Scientist: What surface does this antibody Fv cover?

Colleague: A mostly helical patch and adjoining loop residues on an HTH cro/C1-type domain-containing protein from Bacillales.

Scientist: The target sequence is MKQEFHTQLRLLREERNMSLEDLSLKTRVGAGKLEQYEAGTEVPSVQTILKLSNALEVPASNLLDGLQVSS

The starting design, our first reference, is VH: QVQLQQSGPRLVRPSQTLSLTCAISGDSVSGAVIFLSWIRQSPSRGLEWLGRTLLKDGPINKYAVSVESRITVNPDTSRNQFTLQLNSVTPEDTALYYCARQEFPLDPTGNRFYWGQGTLVTVSS VL: QSALTQPASVSGSPGQSITISCTGTSSDVGSGYEFHWYQQHPDKAPKVLLYEDSYRASGVSSRFSGSKSGNTASLTISGLQAEDQADYHCQSTSIIEADVFGGGTKLTVL

Co-folded model of the target and the binder:
């Protein structure tokens, strides 16, 4: 069903054999920030979600659904 | 350019439901994440955000804690509009009500922000 | 959700620069928060000036600039003009939290 955002982000990245640095380069989001998003300690902005959606080639709604489930 | 046109009653009795409609016209940015929001304004509280719905792939709603037990924001994509319903109103709900639309495309220089013209709603017996 | 604190009023003379602050709670980092700034003239709806902390909306003069440091967003208006006299509102927004408006700042141009 729906996955929490931080778990889904990690799974999508790993499925594509991307390191945090690889995703960082594709999104122009700092690798430290990406690590925080995958750890669940930071929530991305709408613009960051759009960058992630584009880089991972998934609909933005896929990632946004994971944020709706949180807490 | 997008335009927002508000409609709904200007006088509502206490304990009734306040219903407002925001009609959306014009062309929006393709592929954008869309937030549809309701905000009200009064001299005593200033601008007060009430809630929003997200128009991408089904509604993702968020409401202000102060009204969350009474509020519903509904998109109606088939009619290109969205509505506010605020149940069990009291005179404290008297305010100028605005709808708003925010468009977030991938390129942030393309973000757009639109406000309706405002509807002054009085809650009085 | 904590209120955003703005000064109630600010004044300046034509040609001067002024800065309006907007401060959130002392909690760490507005993670996922973005700040928007609106100008509101009497009897009109608010109009976006700046969004996502520092992007200017279409048609907004480069005299308006924005920044954010920690929990404080700042709106700077350089080269003040009479038409800048208005109310200025900041808003914090995020995907998962309720949005919050500041109390507003009345700018007077003397």
């Amino acid at each position: 069903m729906k996955q929490e955002f931080h778990t889904q982000l990690r799974l999508l990245r790993e499925e594509r054999n991307m390191s945090l640095e690889d995703l960082s380069l594709k999104t122009r989001v700092g690798a430290g920030k990406l690590e925080q998003y995958e750890a669940g300690t930071e929530v991305p902005s709408v613009q960051t979600i759009l960058k992630l959606s584009n880089a991972l080639e998934v609909p933005a709604s896929n990632l946004l659904d994971g944020l709706q489930v949180s807490s | 350019q997008v335009q927002l046109q508000q409609s709904g009653p200007r006088l509502v009795r206490p304990s009734q439901t306040l219903s407002l409609t925001c009609a959306i016209s014009g062309d929006s940015v393709s592929g954008a994440v869309i937030f549809l929001s309701w905000i009200r304004q009064s001299p005593s509280r200033g601008l007060e955000w009430l809630g929003r719905t997200l128009l991408k792939d089904g509604p993702i709603n968020k409401y202000a804690v102060s009204v969350e037990s009474r509020i519903t924001v509904n998109p109606d994509t088939s009619r290109n509009q969205f509505t506010l319903q605020l149940n069990s109103v009291t005179p404290e709900d008297t305010a100028l009500y605005y709808c708003a639309r925010q468009e977030f495309p991938l390129d942030p220089t393309g973000n757009r922000f639109y406000w309706g013209q405002g509807t002054l709603v009085t809650v009085s017996s | 959700q904590s209120a955003l604190t703005q000064p109630a009023s600010v004044s300046g003379s034509p040609g001067q620069s002024i800065t309006i602050s907007c401060t959130g709670t002392s909690s760490d980092v507005g993670s996922g928060y973005e700040f928007h700034w609106y100008q509101q003239h009497p009897d009109k709806a608010p109009k976006v000036l700046l969004y996502e902390d520092s992007y200017r909306a279409s048609g907004v003069s480069s005299r308006f600039s924005g920044s954010k440091s920690g929990n404080t967003a700042s709106l700077t208006i350089s080269g003040l003009q009479a038409e800048d006299q208005a109310d200025y509102h900041c808003q914090s927004t995020s995907i998962i939290e309720a949005d919050v408006f500041g109390g507003g700042t009345k700018l007077t141009v003397l």

How should I read the comparisons?

Colleague: Every gain, loss or tie, like every structure, is computed rather than measured. H: and L: mark the binder's heavy and light chains, and target residues have no prefix. Numbering runs sequentially along each chain.

Scientist: What about H:phenylalanine 35 to serine with H:phenylalanine 104 to serine?

Colleague: Both rings rest on Val46. The mutant is computed to be unfavorable, with no reliable binding arrangement. Small polar side chains probably cover that valine poorly, though neither replacement is isolated.

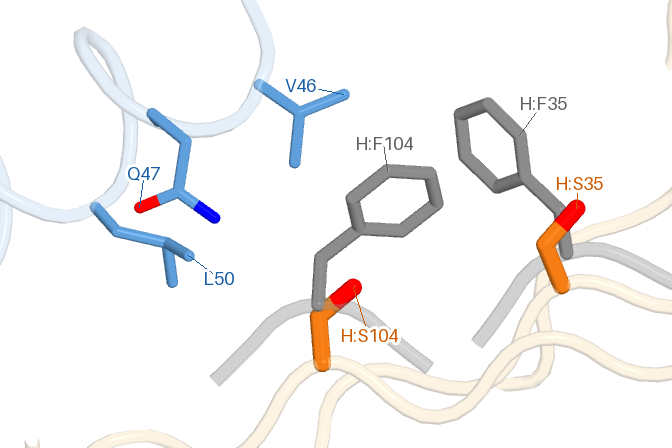
Serines at H:35 and H:104 are overlaid on the reference pose near Val46, Gln47 and Leu50, with old side chains gray, new ones orange and target residues blue. Dashes in these pictures mark polar contacts in a single prediction; the text follows the consensus of the predictions, so the two can differ.

Scientist: And H:aspartate 57 to asparagine with H:isoleucine 60 to leucine?

Colleague: The aspartate grazes Ser61, while the isoleucine lies against Leu64 and Gln68. The computed effect is neutral. Asparagine makes no lasting contact and leucine only brushes Leu64 and Gln68. H:Leu54 leaves Leu64, and H:Pro105 and H:Asn111 lose hydrogen bonds to Gln47, so the contacts don't explain the tie.

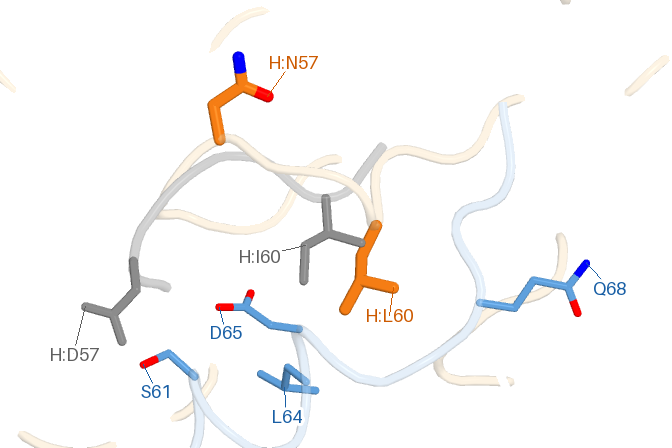
The replacements H:Asn57 and H:Leu60 appear with Ser61, Leu64, Asp65 and Gln68.

Scientist: What does H:leucine 106 to tyrosine do?

Colleague: Leucine nestles against Leu50, Lys51 and Asn54. Replacing it is computed to be unfavorable. The binder's placement becomes uncertain, perhaps because the ring is too bulky for this helix face.

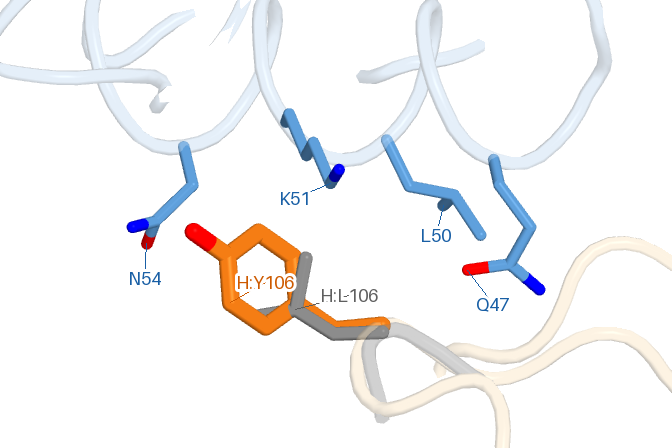
Tyrosine at H:106 is overlaid on the reference pose near Leu50, Lys51 and Asn54.

Scientist: How about H:glycine 58 to proline with H:phenylalanine 104 to valine?

Colleague: Glycine has no stable contact, and phenylalanine touches Val46. This pair is computed to be favorable and becomes the reference. Valine still meets Val46, and proline skims Lys2 and Asp65. H:Lys56 gains packing against Leu64 and a salt bridge to Asp65, while the H:Leu106 backbone hydrogen-bonds to Gln47. Proline may stiffen its loop, or valine may fit better; the credit can't be divided.

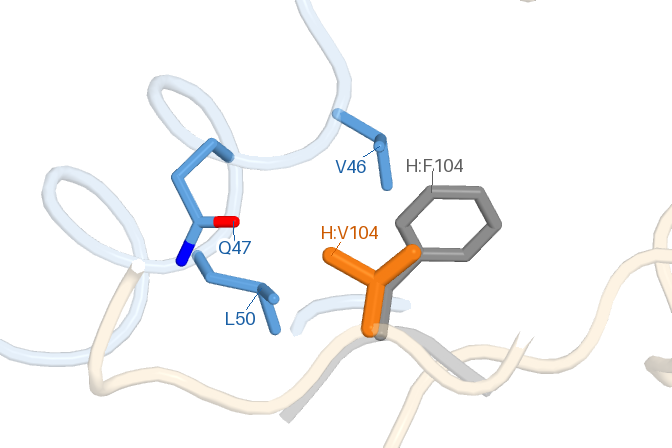
The replacement H:Val104 appears with Val46, Gln47 and Leu50.

Scientist: And H:lysine 56 to arginine?

Colleague: Lysine now engages Leu64 and Asp65. The swap is computed to be strongly unfavorable, leaving no dependable pose. Arginine keeps the charge, so its broader tip may be the problem.

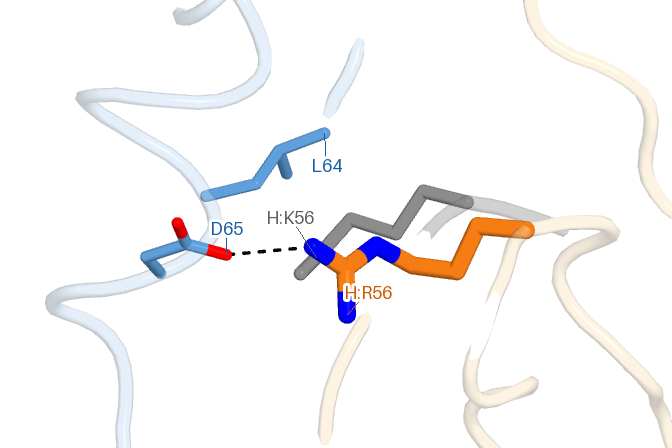
Arginine replaces H:Lys56 beside Leu64 and Asp65.

Scientist: What about H:proline 58 to glutamine?

Colleague: Proline only skims Lys2 and Asp65. The computed result is unfavorable. Glutamine finds no lasting partner, and the loop may miss proline's backbone restraint.

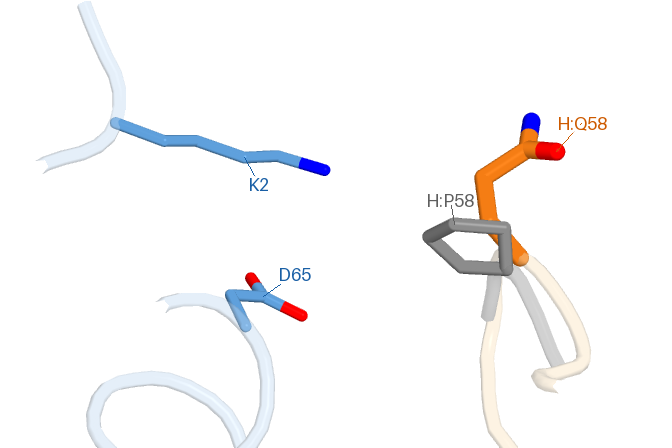
Glutamine replaces H:Pro58, shown with Lys2 and Asp65.

Scientist: And H:lysine 56 to valine with H:asparagine 111 to tyrosine?

Colleague: Lysine meets Leu64 and Asp65, and asparagine hydrogen-bonds to Gln47. Together the replacements are computed to be unfavorable. Valine touches Ser61 and tyrosine leans on Gln47, while H:Pro108 loses Gln47 and L:Ile95 loses Ser45. The missing salt bridge may matter, but either replacement could be responsible.

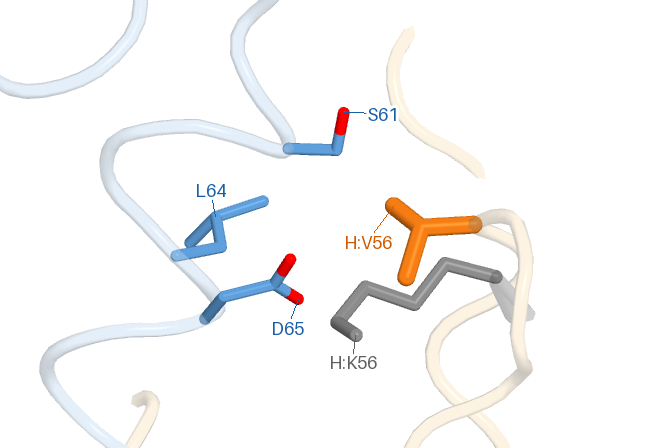
Valine replaces H:Lys56 near Ser61, Leu64 and Asp65.

Scientist: What of H:lysine 56 to serine?

Colleague: Again the lysine's partners are Leu64 and Asp65. This is computed to be highly unfavorable, with no convincing placement. Serine presumably lacks both the reach and the charge to engage them.

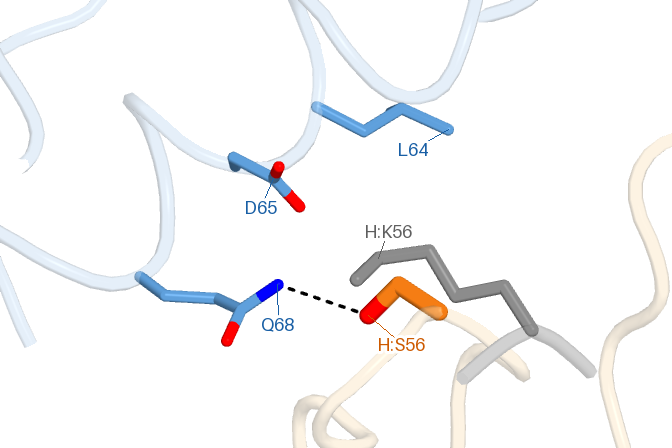
Serine replaces H:Lys56, shown with Leu64, Asp65 and Gln68.

Scientist: How does L:glutamate 34 to tyrosine fare?

Colleague: Glutamate sits against Ser45. The mutant is computed to be neutral. Tyrosine keeps that contact, suggesting the negative charge is dispensable.

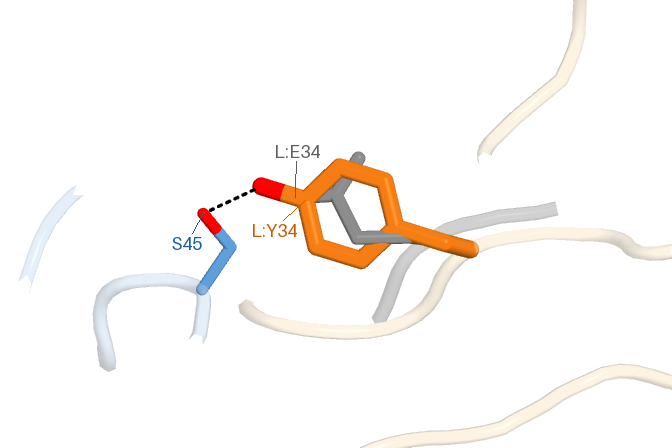
Tyrosine replaces L:Glu34 beside Ser45.

Scientist: And H:proline 108 to threonine?

Colleague: Proline rests on Gln47. Its replacement is computed to be unfavorable. Threonine has no persistent contact, and H:Leu106 loses its backbone hydrogen bond to Gln47, so proline probably shapes this loop.

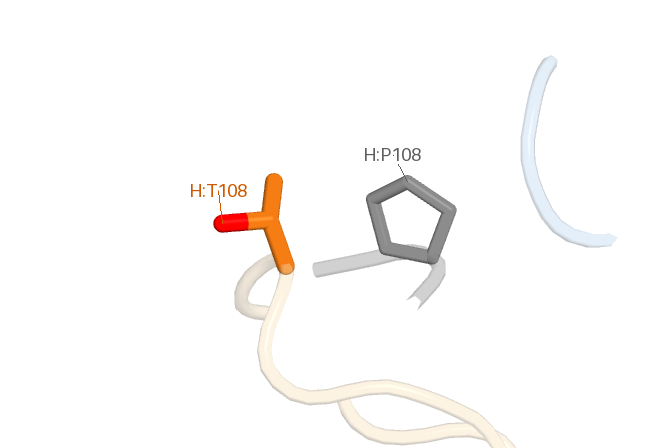
Threonine replaces H:Pro108, with the old binder overlaid on the new pose.

Scientist: What about L:serine 31 to isoleucine?

Colleague: Serine lies against Glu42, hydrogen-bonding to it and to the Val43 backbone. The prediction is essentially unchanged, so the reference stays. Isoleucine packs against both residues and H:Lys56 picks up Ser61, possibly offsetting the lost bonds.

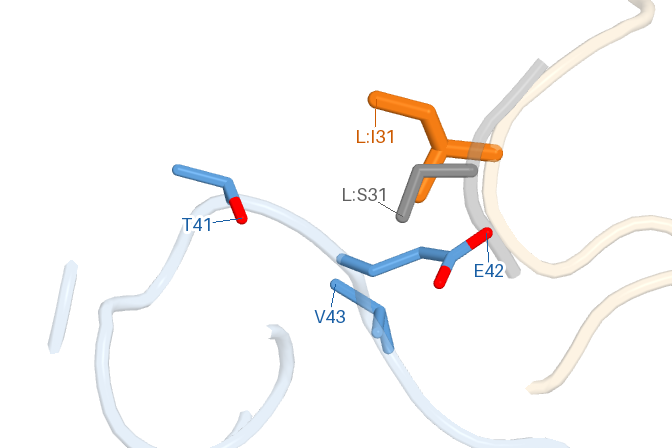
Isoleucine replaces L:Ser31 near Thr41, Glu42 and Val43.

Scientist: And L:isoleucine 95 to aspartate?

Colleague: Isoleucine fits among Ser45, Val46, Leu64 and Leu67. The computed effect is severely unfavorable, and no trustworthy pose emerges. Burying a charge in this largely hydrophobic patch is probably costly.

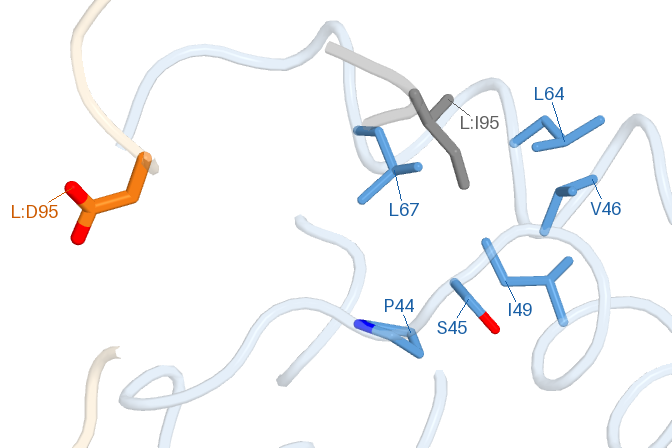
Aspartate at L:95 is overlaid on the reference pose near Ser45, Val46, Leu64 and Leu67.

Scientist: What does L:serine 31 to histidine do?

Colleague: Serine bonds to Glu42 and the Val43 backbone. This replacement is computed to be neutral. Histidine holds no stable contact, while L:Glu34 gains a hydrogen bond to Ser45. The serine's bonds appear expendable.

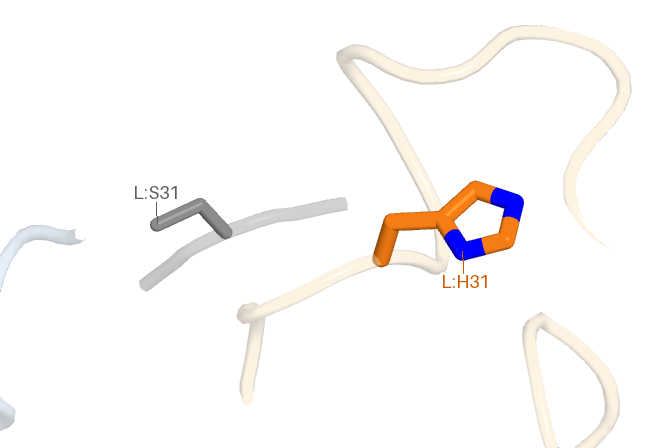
Histidine replaces L:Ser31, with the old binder overlaid on the new pose.

Scientist: And H:proline 108 to asparagine?

Colleague: That removes the ring lying on Gln47. It is computed to be very unfavorable, with no settled docking position. As with threonine, the loop may lose a shape that proline supports.

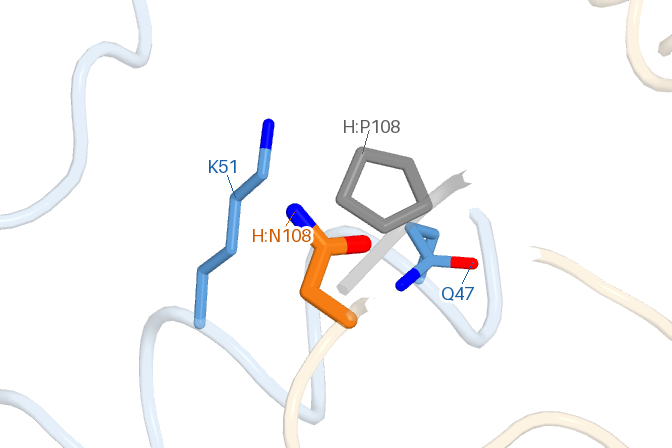
Asparagine at H:108 is overlaid on the reference pose near Gln47 and Lys51.

Scientist: How about H:asparagine 111 to threonine?

Colleague: Asparagine hydrogen-bonds to Gln47. Computed to be favorable, this mutant becomes the reference. Threonine merely grazes Gln47 and L:Ile96 loses Leu67, so the contacts leave the gain unexplained.

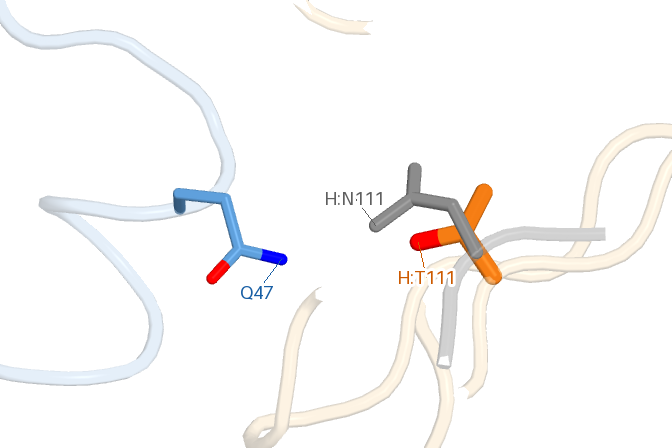
Threonine replaces H:Asn111 near Gln47.

Scientist: And H:proline 58 to serine with L:glutamate 34 to arginine?

Colleague: Proline brushes Lys2, Asp65 and Gln68, and glutamate touches Ser45. The combination is computed to be strongly unfavorable and cannot be placed reliably. A looser loop, a long positive side chain near Ser45, or both could be responsible.

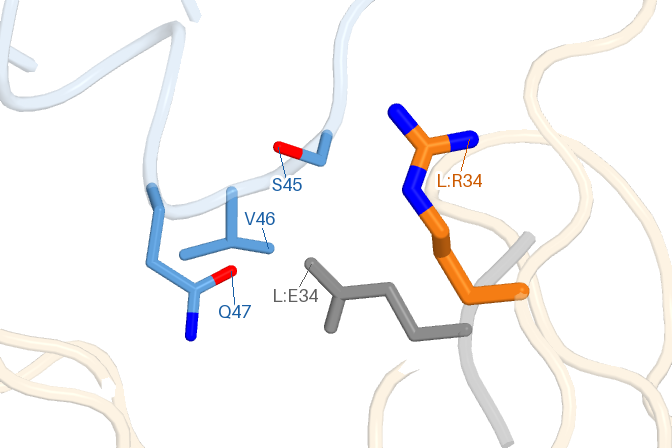
Arginine replaces L:Glu34, shown with Ser45, Val46 and Gln47.

Scientist: What about L:glycine 32 to valine?

Colleague: Glycine's backbone hydrogen-bonds to that of Val43. The replacement is computed to be favorable and joins the reference. Valine keeps the bond and adds packing against Glu42 and Pro44. L:Gly30 also bonds to the Val43 backbone, and L:Ile96 gains Val43 and Leu67. These gains plausibly outweigh L:Ser31 losing its Val43 bond and L:Glu34 and L:Ile95 leaving Ser45.

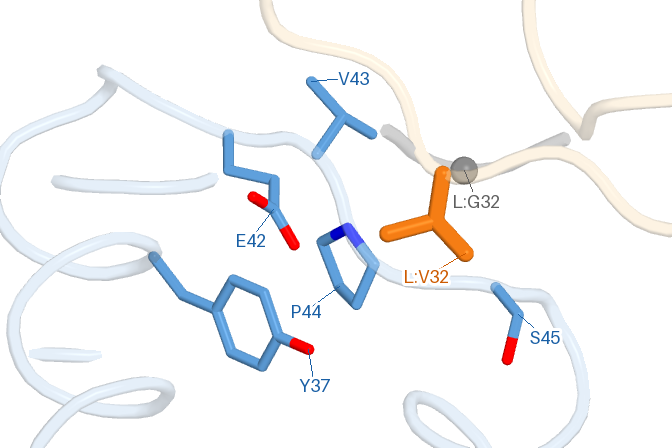
Valine replaces L:Gly32 beside Glu42, Val43 and Pro44.

Scientist: And H:proline 105 to isoleucine with H:aspartate 107 to leucine?

Colleague: Proline's backbone hydrogen-bonds to Gln47, which aspartate just reaches. The pair is computed to be unfavorable. Isoleucine preserves the bond, leucine finds no stable partner, and H:Val104 gains Leu50. However, H:Pro108 leaves Gln47, and L:Gly30 and L:Val32 lose their backbone bonds to Val43. Either replacement might shift how the binder sits.

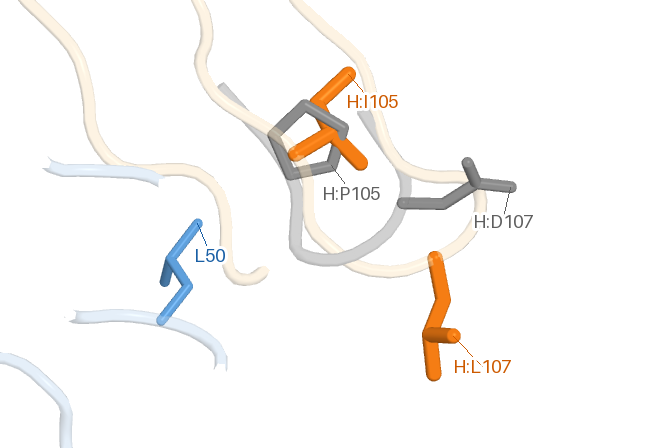
The replacements H:Ile105 and H:Leu107 appear with Leu50.

Scientist: Which design ranks highest overall?

Colleague: The one carrying H:Pro58, H:Val104, H:Thr111 and L:Val32. It is computed to be far more favorable than the start, with moderate confidence in its predicted interface. Its sequence is VH: QVQLQQSGPRLVRPSQTLSLTCAISGDSVSGAVIFLSWIRQSPSRGLEWLGRTLLKDPPINKYAVSVESRITVNPDTSRNQFTLQLNSVTPEDTALYYCARQEVPLDPTGTRFYWGQGTLVTVSS VL: QSALTQPASVSGSPGQSITISCTGTSSDVGSVYEFHWYQQHPDKAPKVLLYEDSYRASGVSSRFSGSKSGNTASLTISGLQAEDQADYHCQSTSIIEADVFGGGTKLTVL

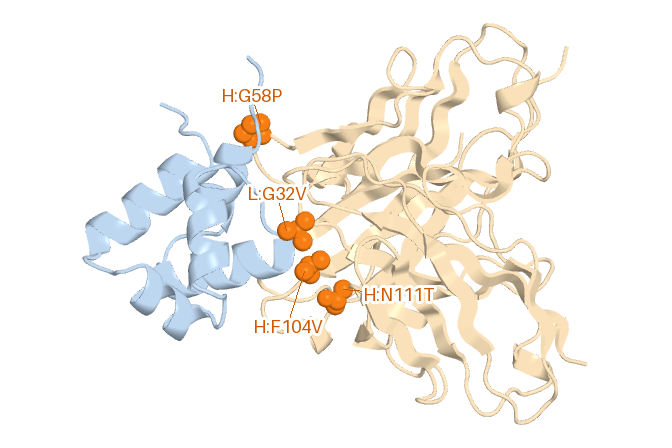
The final complex shows the target in pale blue, the binder in pale orange and side chains differing from the start as orange spheres.

Scientist: So what does this target want from a binder?

Colleague: The predictions favor hydrophobic cover over Val46, Leu50, Leu64 and Leu67, supplied by H:Val33, H:Phe35, H:Leu54, H:Val104, H:Leu106, L:Ile95 and L:Ile96. Around that patch, they favor lysine at H:56 pairing with Asp65, prolines at H:58 and H:108 that probably hold loop shape, and threonine at H:111. Valine at L:32 covers Glu42 and Pro44, while the binder's backbone hydrogen-bonds to Val43 and Gln47. L:31 tolerates varied side chains, and L:34 accepts tyrosine. The predictions argue against aspartate at L:95, tyrosine at H:106, paired serines over Val46, and giving up those prolines or that lysine, even for an arginine of the same charge.